# Mutating a nanobody against methylated-DNA--[protein]-cysteine S-methyltransferase

The target is methylated-DNA--[protein]-cysteine S-methyltransferase: MNNKYKNLKKRSNKQNSKVIGLISRFLNGEEIKFDLNILDFQNCSKFQKRVLIVESMIPRGKVNTYKLLAQNIGSPNASRAVGNALAKNPFPIIIPCHRVIKSNFQIGNYQGGSVMKRKLLESEGVQFKENDMVDPKHLWA

The starting nanobody, numbered sequentially rather than by an antibody scheme: EVQLVESGGGLVQTGDSLRLSCAASGSVSGISLSAWFRQAPGKQRELVARVLRNGSTGYADFAKVRFTISRDTAKQTVYLQMSSLRPEDTAVYYCAVLVKDLLYWGQGTQVTVSS

Predicted structure:
């Protein structure tokens, strides 16, 4: 986990330790809000940065779909490209890409695996129906 | 290339209403998303509400019932109507707009809600 956050803006070791501590508390189920100003997007394409910024607005306990997120960034035909951008998210947890699912409400893939994606969603209060479908009441558009 | 000016903040009592305004100028035709964020002392900046170019809105849970985001495209102004204000709503409120991959911020307007 700690090595995945080497893309944080260069800051003092004390500041980076605070961010790592927040990530640990998030993973333990606490509601944590992250300041995106700490992130270094220099290795992200302009498209990926736009996807990550808009995706970061999805609240805890809510989900969006790849198709809706593509619409929300102004590129409605780009749902596959959105999925690819999220799969390569260099800031997992801080930018909560686990909150984006398929239009059929199946959770889809996640860089930490689908089991981890489901566990993260459940820890945020997201409920599942039969066949591993996210309950549509959690949709945030 | 986009400048944002927030106004409408101030000191109010619990239960009061306020309307915040964010006037955008400059290269405004490229705005795809407008949003309000807030930051209380010692807290992280948090989303209050956002509105997309197509009019779709999204709210944080604390804002969902009491706050309304809206946009006047003729004036290039986004509003946040706040009602039933509480002391926990005390914060600096920031307007933000997204143009392509750049998120532009206003300087903020203070809202203080006394008990």

All structures and binding effects described here are predicted by computation, not measured in a laboratory.

## Asparagine 54 to serine

Binder Asn54, in CDR2, has no stable contact with the target. Should the serine variant be considered a downgrade from the starting design?

No, it is a predicted upgrade and becomes the current lead. Ser54 makes no lasting contact either, so the contacts do not explain the gain.

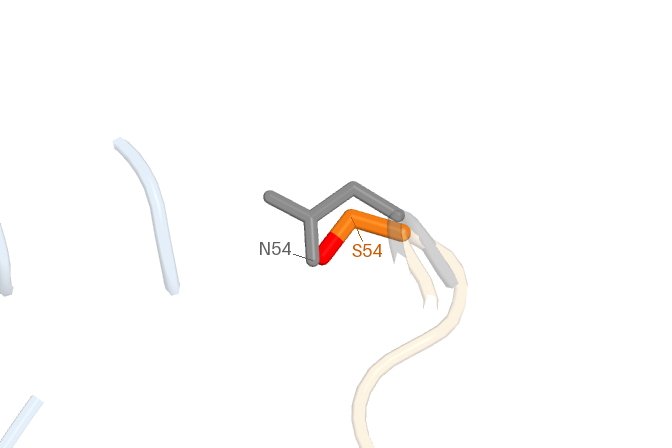
Asparagine 54 to serine, with the old side chain gray and the new one orange; target residues, blue in close-ups, are too distant to appear here. Throughout, dashed lines are the polar contacts of just the one model drawn; the text counts only contacts that most of the models share.

## Leucine 52 to asparagine

Binder Leu52, in CDR2, rests against target Asn72. With asparagine in its place, how does the binder compare with the current lead?

It is predicted to bind far worse, so leucine stays. The variant cannot be placed reliably on the target. Asparagine is close to leucine in size but polar, which suggests that a nonpolar surface matters here, even against a polar neighbor.

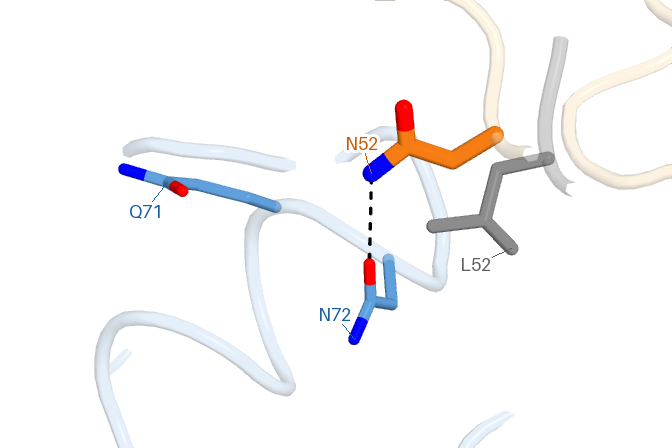
Leucine 52 to asparagine, beside target Gln71 and Asn72.

## Tyrosine 59 to glycine

Binder Tyr59, in CDR2, forms a backbone hydrogen bond with target Trp140. Could glycine here cost the binder some of its grip?

Yes, the modelled grip loosens greatly, and tyrosine is kept. No dependable bound arrangement emerges. Glycine can make the same backbone bond in principle, but its flexibility and the loss of the ring may unsettle the segment that presents it.

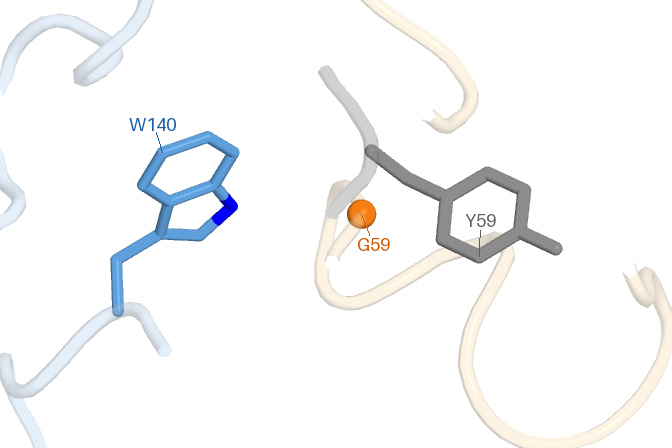
Tyrosine 59 to glycine, beside target Trp140.

## Arginine 50 to glycine

Binder Arg50, in CDR2, lies against target Trp140. Does the glycine variant lose affinity?

Yes, much of the predicted affinity is lost, and arginine remains. How the variant would sit on the target is uncertain. Arginine offers a long chain and a flat, charged tip that suit an aromatic ring, and removing them probably leaves a gap.

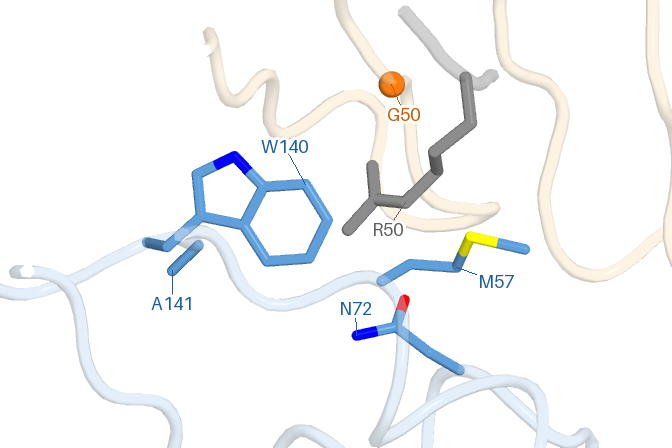
Binder arginine 50 to glycine, among target Met57, Asn72, Trp140 and Ala141.

## Aspartate 101 to tyrosine

Binder Asp101, in CDR3, contacts target Lys46 and Lys49, making a salt bridge and a backbone hydrogen bond with the latter. Is a mutation to tyrosine affinity-enhancing, affinity-reducing or neutral?

It is predicted to be strongly affinity-reducing and is dropped. The variant has no convincing binding position. Tyrosine removes the negative charge that complements the lysines, and its ring may also be too bulky for the site.

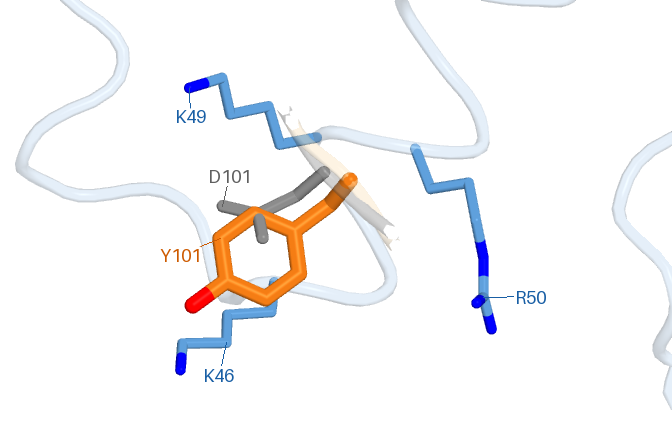
Aspartate 101 to tyrosine, overlaid on the earlier design's pose, with target Lys46, Lys49 and Arg50.

## Aspartate 101 to serine

The same Asp101, salt-bridged to target Lys49 and touching Lys46, now becomes serine. Is this variant a downgrade from the current lead?

Yes, it is a computed downgrade, so aspartate stays. Ser101 still touches both lysines and keeps the backbone hydrogen bond, but the salt bridge is gone. Charge therefore seems to matter, while serine's small size may explain why it costs less than tyrosine.

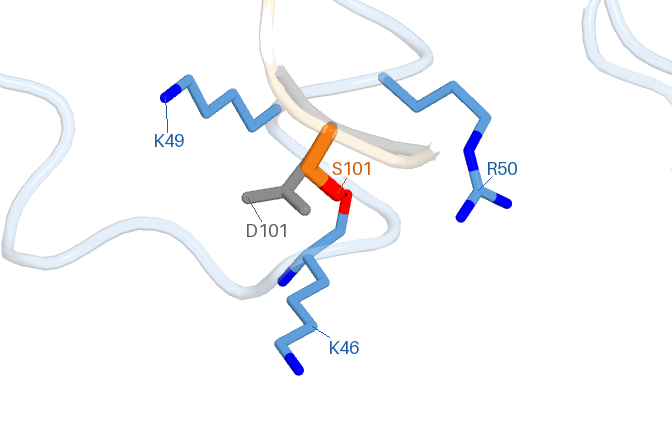
Aspartate 101 to serine, with target Lys46, Lys49 and Arg50.

## Lysine 100 to glutamate

Binder Lys100, in CDR3, only grazes target Arg50. After a mutation to glutamate, how does binding compare with that of the current lead?

The variant is predicted to bind better and is carried forward. Glu100 has just as little contact with the arginine. The likely benefit is electrostatic: a negative charge replaces a positive one near a target helix bearing Lys46, Lys49 and Arg50.

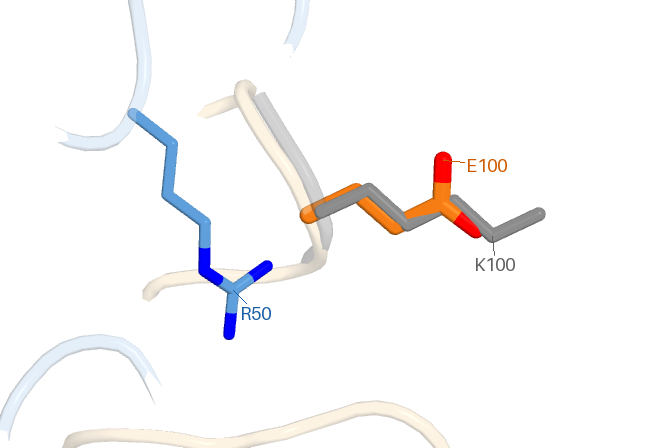
Lysine 100 to glutamate, near target Arg50.

## Leucine 98 to valine

Binder Leu98, in CDR3, presses against target Ile53. Could changing it to valine weaken the binder's hold?

Yes, the predicted hold weakens sharply, and leucine is retained. The complex can no longer be modelled with confidence. Valine is also hydrophobic, but it is shorter and branches nearer the backbone, so it may fail to reach Ile53.

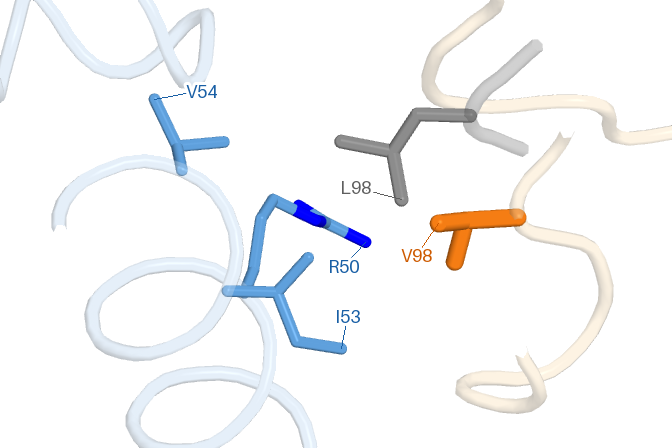
Leucine 98 to valine, with target Arg50, Ile53 and Val54.

## Serine 56 to arginine

Binder Ser56, in CDR2, makes only faint contact with target Ala141. Does the arginine variant give up affinity?

No, it gains predicted affinity and becomes the current lead. Arg56 lies against Ala141 and forms a hydrogen bond with target Asn72. Its length probably lets it engage a surface that serine can hardly reach.

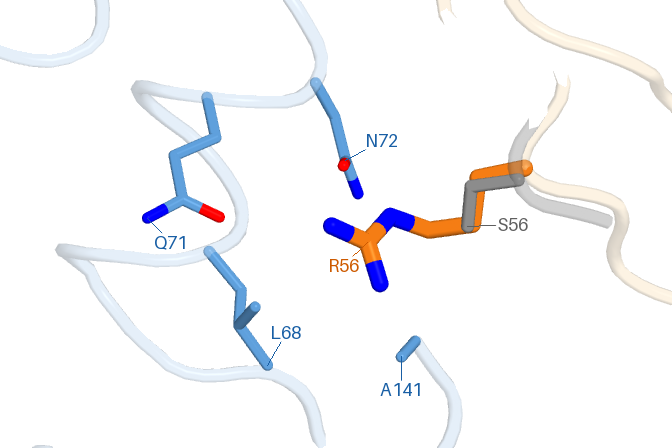
Serine 56 to arginine, with target Leu68, Gln71, Asn72 and Ala141.

## Leucine 103 to aspartate

Binder Leu103, in CDR3, lightly brushes target Ile53. Does aspartate here enhance affinity, reduce it or leave it unchanged?

It greatly reduces the computed affinity and is not kept. Asp103 holds no consistent contact with the target. A charge beside nonpolar Ile53 is probably costly, since it would give up water without gaining a partner. The benefit of an acid at position 100 does not extend across the loop.

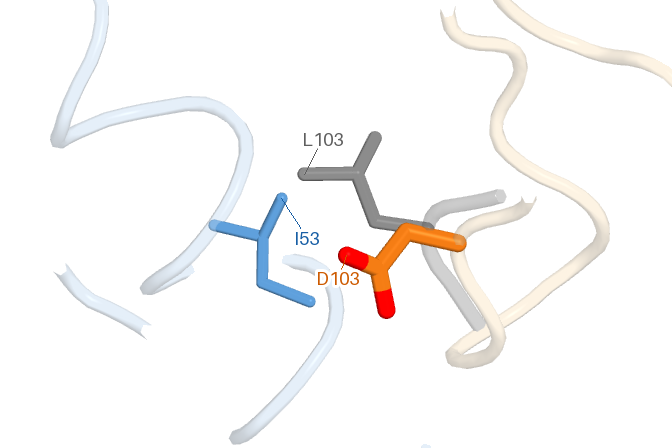
Leucine 103 to aspartate, near target Ile53.

## Glycine 58 to leucine

Binder Gly58, in CDR2, is in marginal contact with target Trp140. Should the leucine variant count as a step down from the current lead?

Yes, it is a large predicted step down, so glycine stays. No trustworthy placement on the target is found. There may be no room for a bulky side chain here, or the backbone may need a shape that glycine adopts more easily.

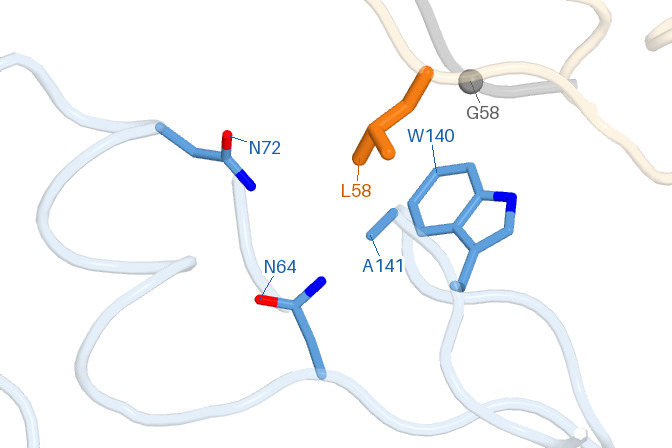
Glycine 58 to leucine, among target Asn64, Asn72, Trp140 and Ala141.

## Tyrosine 59 to proline

Binder Tyr59 still makes its backbone hydrogen bond to target Trp140. With proline at this CDR2 position, how does the binder compare with the current lead?

It is expected to bind worse, and tyrosine remains. Pro59 preserves the hydrogen bond, but binder Leu47 loses its contact with target Met57. Together with the glycine result, this suggests that tyrosine helps support the surrounding binding surface.

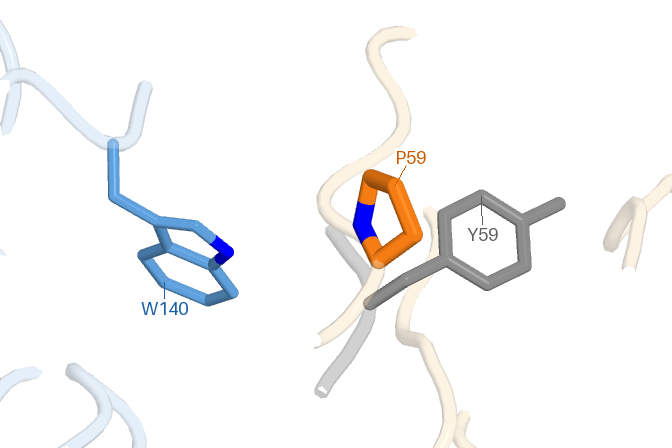
Tyrosine 59 to proline, beside target Trp140.

## Serine 32 to valine

Binder Ser32, in CDR1, has no persistent contact with the target. Could a mutation to valine cost the binder some grip?

No, the modelled grip tightens, and this variant becomes the current lead. Val32 nestles against target Arg50 and Ile73, and binder Leu103 now sits firmly against target Ile53. Valine's methyl groups probably extend the hydrophobic interface, as they suit both isoleucine and the nonpolar stem of arginine.

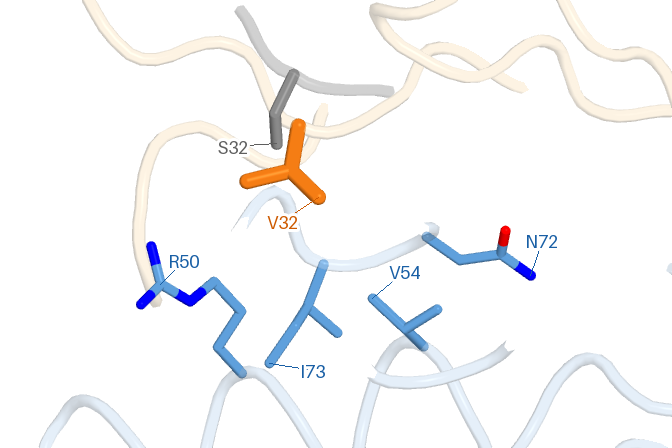
Serine 32 to valine, with target Arg50, Val54, Asn72 and Ile73.

## Arginine 50 to histidine

In the current lead, binder Arg50 in CDR2 contacts target Met57 and Trp140 and hydrogen-bonds to the backbone of Ala141. Does the histidine variant lose affinity?

Yes, the predicted loss is large, and arginine is kept. His50 retains only the Trp140 contact. In the binder's framework, Phe37 parts from target Met57, Gln44 stops resting on target Lys33, and Glu46 loses its salt bridge to that lysine. Histidine seems too short to replace arginine, and the binder may shift as a result.

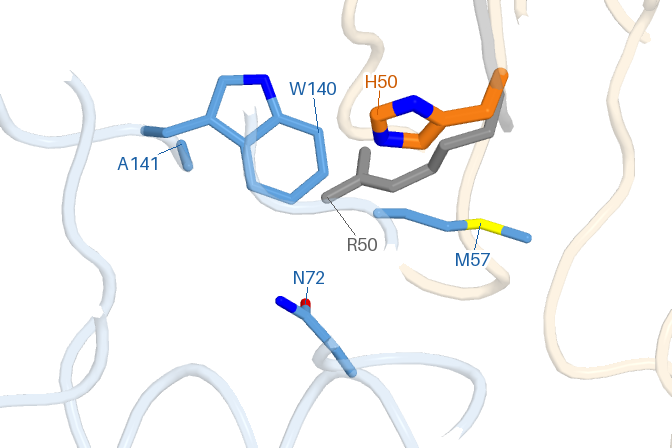
Binder arginine 50 to histidine, among target Met57, Asn72, Trp140 and Ala141.

## Leucine 103 to phenylalanine

Binder Leu103, in CDR3, now rests against target Ile53. Is a mutation to phenylalanine affinity-enhancing, affinity-reducing or neutral?

It is predicted to be affinity-reducing, so leucine stays. Phe103 contacts target Met57 instead of Ile53. Remaining nonpolar costs less than introducing aspartate, but the rigid ring apparently fits less well than leucine.

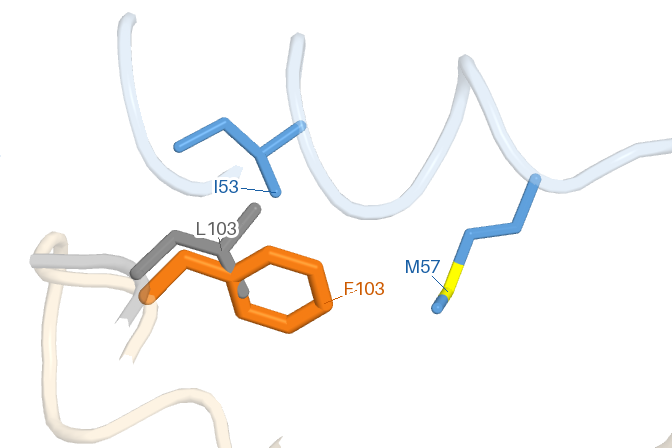
Leucine 103 to phenylalanine, with target Ile53 and Met57.

## Which design comes out ahead?

The best design combines asparagine 54 to serine, lysine 100 to glutamate, serine 56 to arginine and serine 32 to valine. It is predicted to bind far better than the starting nanobody, and its interface is modelled with confidence.

Its sequence is: EVQLVESGGGLVQTGDSLRLSCAASGSVSGIVLSAWFRQAPGKQRELVARVLRSGRTGYADFAKVRFTISRDTAKQTVYLQMSSLRPEDTAVYYCAVLVEDLLYWGQGTQVTVSS

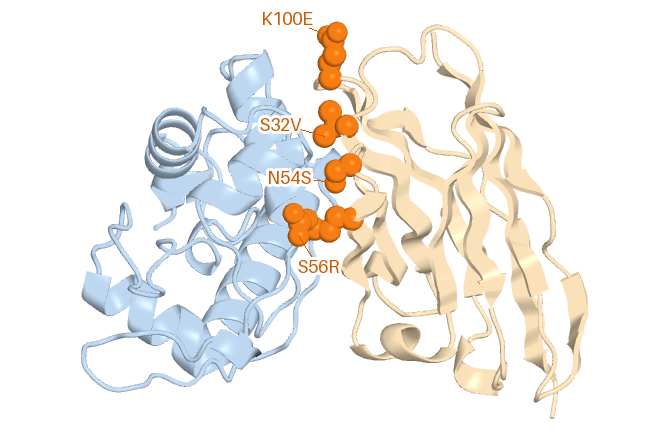
The whole final complex, with the target pale blue, the binder pale orange and the side chains that differ from the start as orange spheres.

## What does this target want from a binder?

The predictions favor well-fitted nonpolar side chains over target Ile53, Val54, Met57 and Ile73. Binder Val32, Leu98 and Leu103 supply them, along with Leu33, Phe37 and Leu47, which are untested here.

Around target Asn72, Trp140 and Ala141, they favor a CDR2 with long arginines at 50 and 56, leucine at 52, glycine at 58 and tyrosine at 59. The hydrogen bond from binder Arg56 is absent from the final model, so its Ala141 contact looks more dependable. Serine is preferred to asparagine at 54 for no evident reason.

Near target Lys46, Lys49 and Arg50, they favor acidic side chains at binder positions 100 and 101, although neither forms a salt bridge in the final model. Binder Glu46 does form one, with target Lys33.

The predictions argue against shortening binder Arg50 or Leu98, making positions 52 or 103 polar, adding bulk at 58 or 103, removing the charge at 101, and replacing Tyr59 with glycine or proline.